# Substitutions in a nanobody against a DUF192 protein

The target was a DUF192 domain-containing protein from Acidimicrobiales, possibly a single domain of it.

Target sequence: MALVPWLVRNGDVLASVETAATHRERRRGLIGRDPLDGVLRMRARSVHTFGMRVPIDVVTCVPTGASGYRVARVLTVVPRRVTRPSLTASVVFEAEAGSFRRWDVRAGDRLEVRGDD

Starting nanobody, numbered sequentially along the chain: EVQLVESGGGLVQPGGSLRLSCAASDYTFSIRITGWYRQAPGKGREFVAAIDRSGNTLYADSVKGRFTISRDNSKNTVYLQMNSLRAEDTAVYYCAASTYDSPKFSYWGQGTQVTVSS

Here is the predicted structure of the unmutated complex.
């Protein structure tokens, strides 16, 4: 039983959140991980997919408070790419390809991470 | 198609305990998140707790520390252990599931009544 934060939109529970807190974790992102049930959060202004075998979904966010975020971009990133760094979006959520589209996450959405103490 | 059946509701005194069960047709591959919601008379449906396939949990502030959600994959069942029950916990409790294909909870059980009364 793990106490982890969860990504929520307007009261809708979307996914559990794993945080890449160390420099190594942020560099690797989803590389070499078993399938992820939730989303991976990291402090980053861009992401790369060198080392990935499959596409991933990426949501870049501007922090809007202690636990709030505004979605700046929603992307599906194929392997062996790097995204353009953002001046304002400093947090990234990564997930299995298709996840954010299935959840209808769009630019401009307001997200909350609950349980982030 | 996912089918959910709740059980374990009943009448209990304040301070007592109940364990609710949510049996599902398949928790292994189609269900992403299982959650519990409740609805008291005259009120809207309120989130209670959720658990994902990895065992990560989320609780509403009103139940944190008193309720525990857990999962037994061998029985395709999710449980809600409710301790230190209070009158305000009185409600119909619903099990709900989100699948791989769903943006939110799309499958709901029939509900089980929990009544906390002296």
């Amino acid at each position: 039983m793990a106490l982890v934060p969860w990504l929520v939109r307007n009261g809708d529970v979307l996914a559990s959140v794993e945080t890449a807190a160390t420099h190594r974790e942020r560099r690797r992102g989803l590389i070499g991980r078993d399938p992820l049930d939730g989303v991976l959060r990291m402090r980053a202004r861009s992401v790369h997919t060198f080392g990935m075998r499959v596409p991933i979904d990426v949501v870049t966010c501007v922090p809007t408070g202690a636990s709030g975020y505004r979605v700046a971009r929603v992307l599906t990133v194929v392997p062996r790419r790097v995204t353009r760094p953002s001046l304002t979006a400093s947090v990234v959520f990564e997930a299995e390809a298709g996840s954010f589209r299935r959840w209808d996450v769009r630019a401009g959405d307001r997200l909350e991470v609950r349980g982030d103490d | 198609e996912v089918q959910l059946v709740e059980s374990g509701g009943g009448l209990v005194q304040p301070g007592g305990s109940l364990r609710l069960s949510c049996a599902a047709s398949d928790y292994t591959f189609s269900i992403r998140i299982t959650g519990w919601y409740r609805q008291a008379p005259g009120k809207g449906r309120e989130f209670v707790a959720a658990i994902d396939r990895s065992g990560n949990t989320l609780y509403a502030d009103s139940v944190k520390g008193r309720f525990t959600i857990s999962r037994d994959n061998s029985k395709n069942t999710v449980y809600l252990q409710m301790n230190s029950l209070r009158a305000e916990d009185t409600a119909v409790y619903y099990c709900a599931a989100s699948t791989y294909d769903s943006p939110k909870f799309s499958y709901w059980g029939q509900g089980t009544q929990v009544t906390v009364s002296s």

The structures and effects on binding come from a prediction model and are presumably fair estimates, but none was measured.

## CDR3 position 100

Y100D replaced a nanobody tyrosine whose backbone formed a hydrogen bond with target R102. The substitution was expected to leave affinity about unchanged, and the starting design remained the parent sequence. D100 only grazed target R102, and nanobody S54 lost its hydrogen bonds to target D37, suggesting that these bonds were individually dispensable.

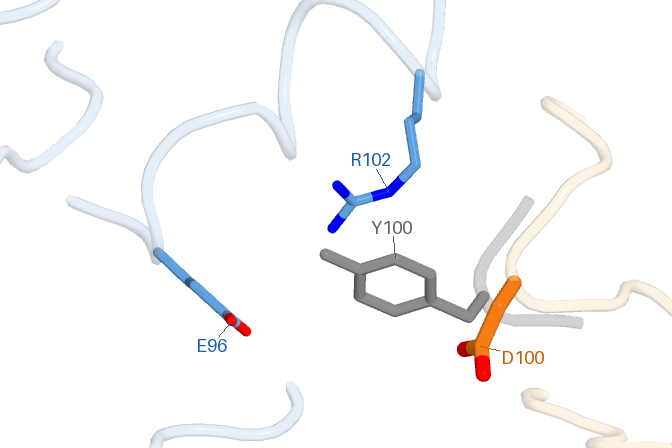
Y100D near target E96 and R102, with the old side chain in gray, the new one in orange and target residues in blue. Dashes in these pictures mark polar contacts in a single prediction; some don't hold up in repeat predictions, and the text doesn't count them.

Y100W put a larger ring at the same site beside target R102. Little change in affinity was expected, and the parent sequence was kept. W100 preserved the backbone bond and rested against target D37, but that extra contact apparently added little.

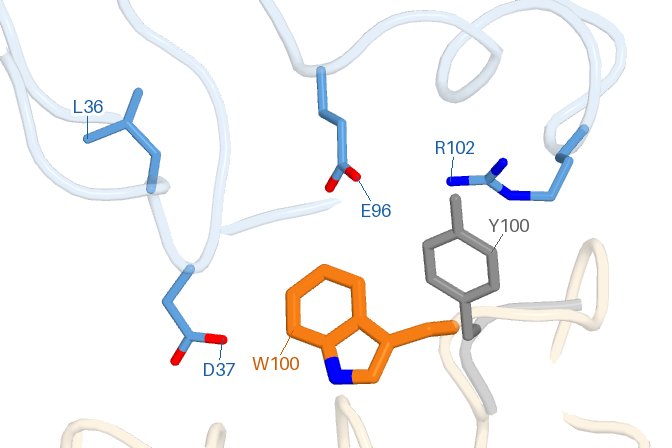
Y100W with target L36, D37, E96 and R102.

## CDR2 and accompanying CDR3 positions

S54Y replaced a CDR2 serine that bonded to target D37 through both backbone and side chain. This variant was expected to reduce affinity and was dropped. Y54 lay against target D37 and bonded instead to the backbone of target P35, while nanobody N56 lost contact with target S16. The bulky ring may have shifted the loop.

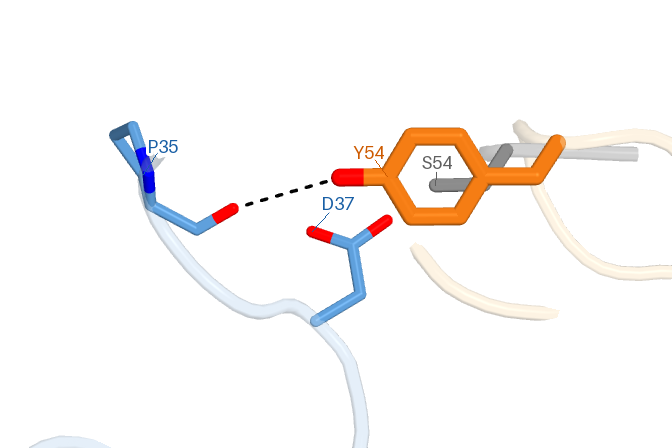
S54Y with target P35 and D37.

A50R/N56S/Y59L altered CDR2, where A50 brushed target W6, Y59 brushed target M1, and N56 lay against target V4, W6 and S16, hydrogen bonding to the last. The combination was expected to reduce affinity greatly and was discarded. No reliable binding geometry emerged. Crowding of target W6 by arginine and loss of the asparagine's reach were both plausible causes.

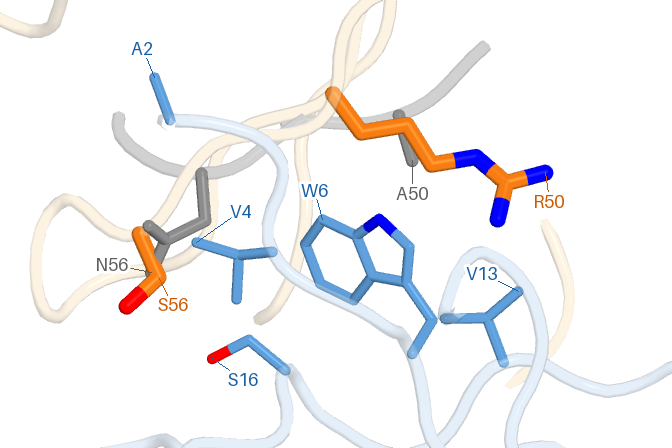
N56S and A50R with target A2, V4, W6, V13 and S16.

In D52I/S54A/Y100R, the original D52 had contacted target W6 and bonded to target S16, close to the like charge of target D37. S54 had bonded to target D37, and Y100 to target R102. A large reduction in affinity was expected, so the parent sequence stood. The complex could not be modelled with confidence. Removing polar groups from CDR2 may have contributed, although no substitution was isolated here.

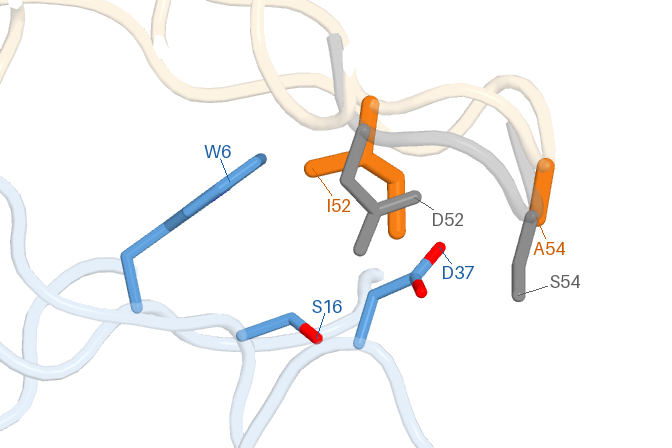
D52I and S54A with target W6, S16 and D37.

Y59V/Y100T/F105L replaced aromatic residues with smaller ones. Y59 had brushed target M1, Y100 had made its backbone bond to target R102, and F105 had no consistent contact. Together they were expected to enhance affinity, and the variant became the parent sequence. V59 made no lasting contact, T100 kept the backbone bond, and L105 met target V13. Nanobody A50 settled against target W6, although S54 lost its side-chain bond to target D37 and K104 approached the like charge of target R9. Closer nonpolar packing may explain the gain, which could not be assigned to any one substitution.

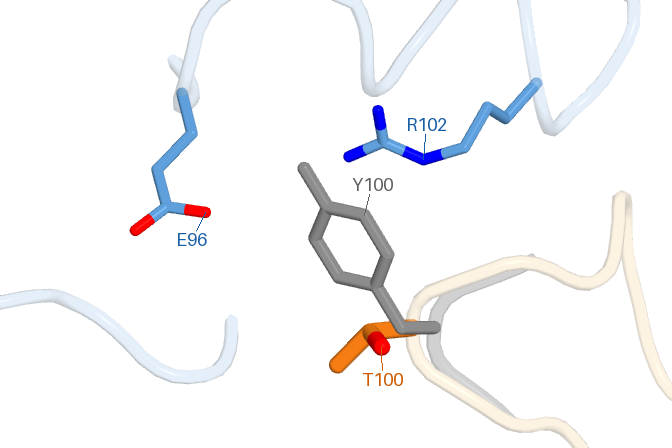
Y100T with target E96 and R102.

R53Y removed a CDR2 arginine that lay against target D37, forming a salt bridge and a backbone hydrogen bond with it. The change was expected to reduce affinity sharply and was not retained. Y53 kept only the backbone bond. Nanobody R32 also lost its contacts with target L14 and W103 and came near the positive target R102. Loss of the charge pair probably unsettled the wider interface, despite a restored bond from nanobody S54 to target D37.

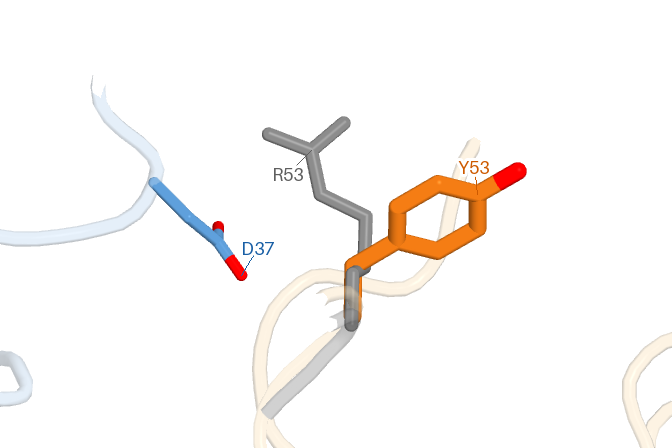
R53Y beside target D37.

L58N exchanged a CDR2 leucine resting on target W6 and R114 for a polar residue of similar size. Affinity was expected to stay about the same, and the parent sequence was kept. N58 still touched target W6 and bonded to the backbones of target V4 and R114, perhaps offsetting the lost nonpolar contact.

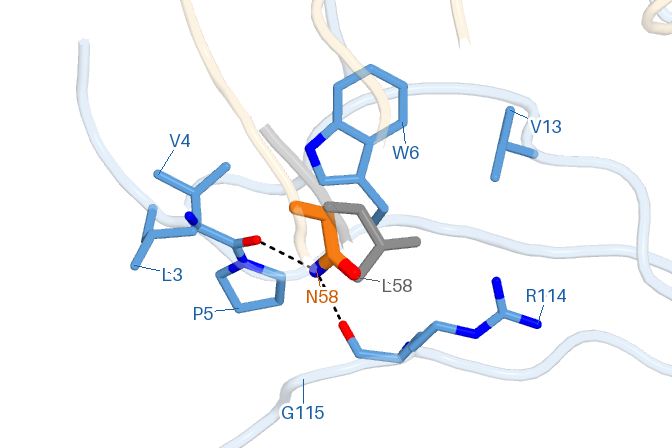
L58N with target V4, W6, R114 and neighboring residues.

D52W/G55I/P103Y enlarged residues in CDR2 and CDR3. D52 had contacted target W6, S16 and D37, G55 had grazed target M1, and P103 had lightly touched target R102 and W103. The variant was expected to reduce affinity severely and was dropped. Its placement on the target was uncertain. Added bulk or the loss of glycine and proline could have distorted the loops.

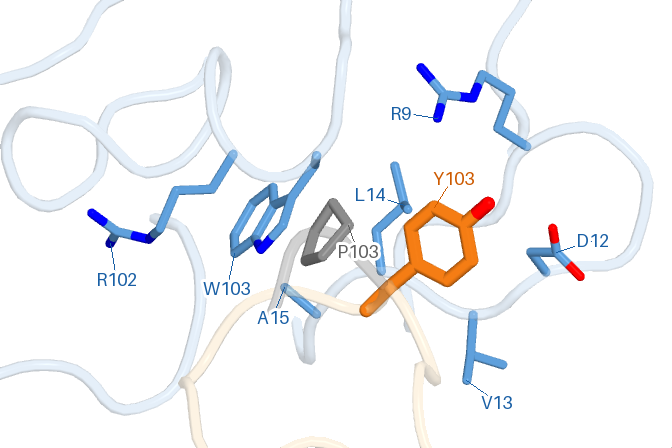
P103Y, laid onto the parent's pose, with target residues including V13, L14, R102 and W103.

## CDR3 and the face around target W6

S102I replaced a CDR3 serine that made only glancing contact with target R102. It was expected to reduce affinity and was not kept. I102 found no stable partner, and nanobody R53 no longer packed against target D37. These small changes did not clearly explain the result.

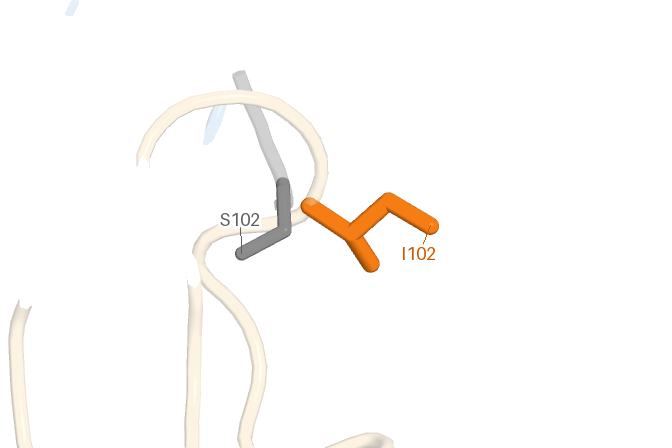
S102I, with no target residue close enough to be drawn.

L58F/T100W/P103E changed the leucine on target W6 and R114, the threonine bonded to target R102, and the proline skimming target R102 and W103. A steep reduction in affinity was expected, and the parent sequence was retained. No dependable complex was obtained. Tryptophan had been tolerated at position 100 in the starting design, which cast more suspicion on the other substitutions without separating them.

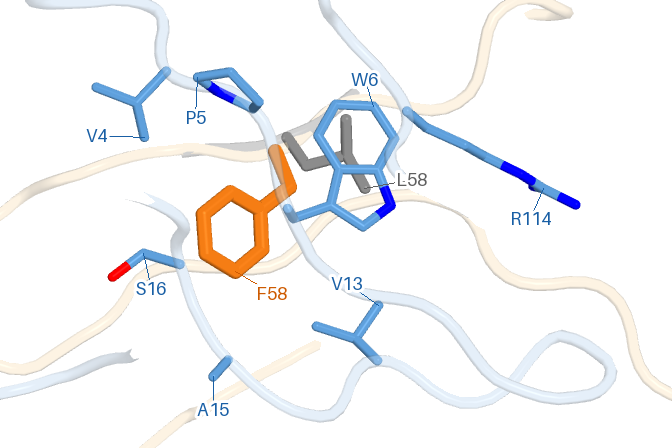
L58F with target V4, W6, V13, R114 and nearby residues.

In R32M/A50L/D52Y, the original CDR1 arginine had bonded to the backbone of target L14 and lain against target W103. A50 had contacted target W6 and V13, and D52 target W6, S16 and D37. This combination was expected to reduce affinity greatly and was set aside. The binding mode was unresolved, possibly because polar contacts were disrupted while bulk was added beside target W6.

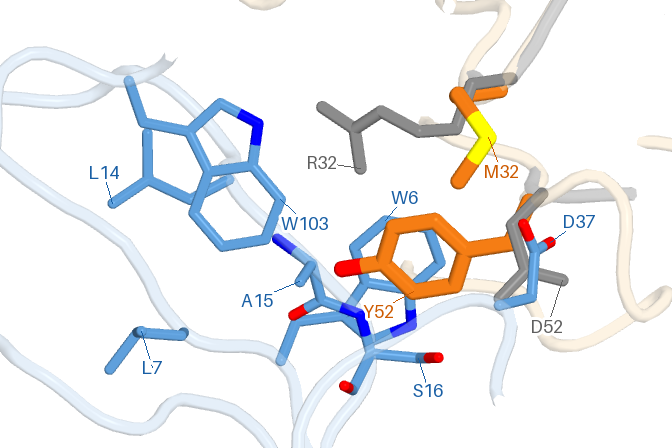
D52Y and R32M, laid onto the parent's pose, with target residues including W6, L14, S16, D37 and W103.

D52I alone replaced the aspartate that bonded to target S16 and sat against target W6 and D37. It was expected to reduce affinity greatly and was discarded. The nanobody again lacked a credible placement. Isoleucine cannot make the side-chain hydrogen bond, and removing the negative charge near target D37 evidently did not compensate.

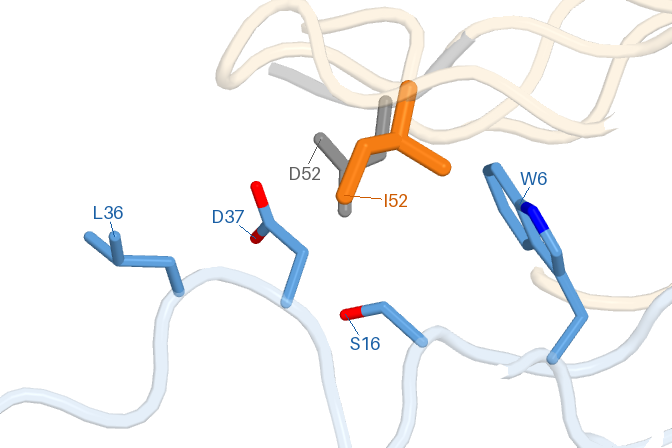
D52I with target W6, S16, L36 and D37.

D52S put a small polar residue in the same site among target W6, S16 and D37. Here too, a large reduction in affinity was expected, and the parent sequence stood. No trustworthy geometry was found. Since both a small polar residue and a hydrophobic one fared poorly, the site probably depended on the reach and bonding pattern of the carboxylate.

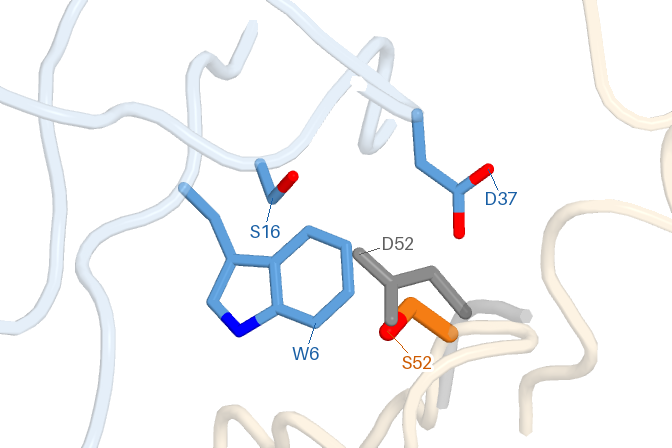
D52S with target W6, S16 and D37.

## The target strand from D12 to L14

S98K lengthened a CDR3 residue that had no regular contact with the target. The substitution was expected to enhance affinity and was carried into the parent sequence. K98 formed a salt bridge with target D12 and a hydrogen bond to the backbone of target V13. Nanobody I33 gained contact with target V13, G55 made a backbone bond with target A2, and K104 no longer lay close to target R9. The long, positive side chain probably helped by reaching previously unused polar partners.

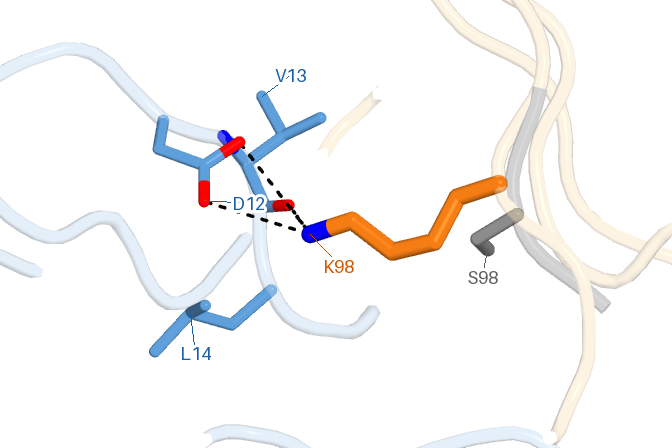
S98K with target D12, V13 and L14.

R32Y replaced the CDR1 arginine that bonded to the backbone of target L14 and rested on target W103. Affinity was expected to be much reduced, and the variant was dropped. No well-defined complex resulted. Arginine can donate hydrogen bonds to a backbone while lying against an aromatic ring, a combination that tyrosine probably could not reproduce here.

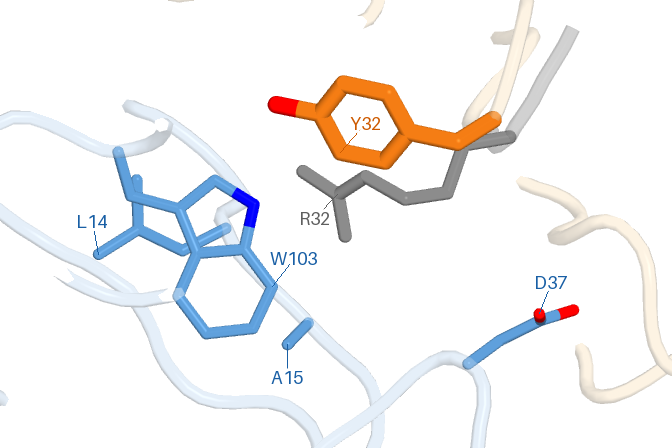
R32Y with target L14, A15, D37 and W103.

## The target's N-terminal segment

T57A shortened a CDR2 threonine whose side chain touched target M1 and bonded to the backbone of target A2. Its own backbone bonded to target A2, V4 and W6. The change was expected to enhance affinity and was adopted. A57 kept the backbone bonds and gave up the side-chain contacts. The contacts alone did not explain the gain, though a smaller residue may have let the chains pair more comfortably.

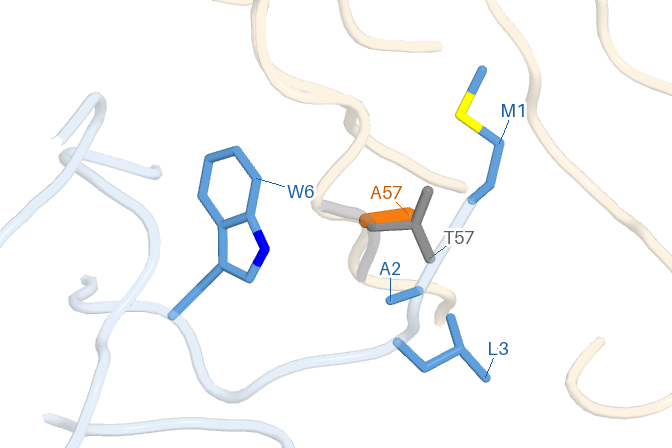
T57A with target M1, A2, L3 and W6.

## What the predictions favor

The best design carried T57A/Y59V/S98K/Y100T/F105L. It had a confidently modelled interface and was expected to have much higher affinity than the starting nanobody.

Final sequence: EVQLVESGGGLVQPGGSLRLSCAASDYTFSIRITGWYRQAPGKGREFVAAIDRSGNALVADSVKGRFTISRDNSKNTVYLQMNSLRAEDTAVYYCAAKTTDSPKLSYWGQGTQVTVSS

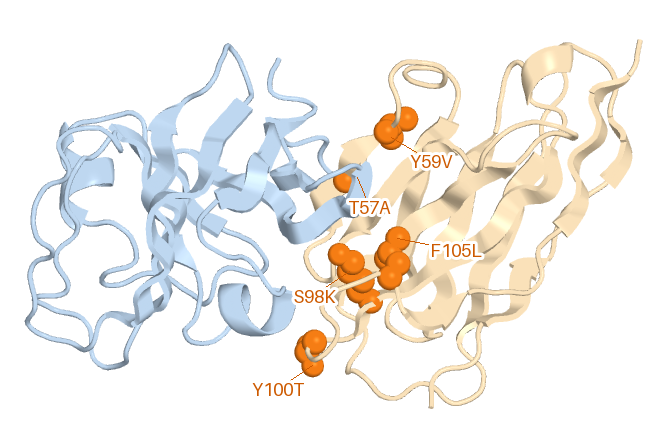
The final complex, with the target in pale blue, the nanobody in pale orange and side chains that differ from the start as orange spheres.

The predictions favored a polar core in the nanobody: R32 against target L14 and W103, D52 bonded to target S16, and R53 paired with target D37. A long, positive side chain at nanobody position 98 was favored for reaching target D12.

Around this core, nanobody I33, F47, A50 and L58 covered the nonpolar patch at target W6 and V13, although position 58 also accepted asparagine. Nanobody G55 and A57 paired with the target's N-terminal backbone, with alanine preferred over threonine at 57. Position 100 tolerated varied side chains.

The predictions argued against replacing nanobody R32, D52 or R53, even where a nearby like charge made D52 look unfavorable, and against tyrosine at 54 or isoleucine at 102. Larger residues at nanobody positions 50, 55, 58 and 103 also warranted caution, although they were tested only in combinations.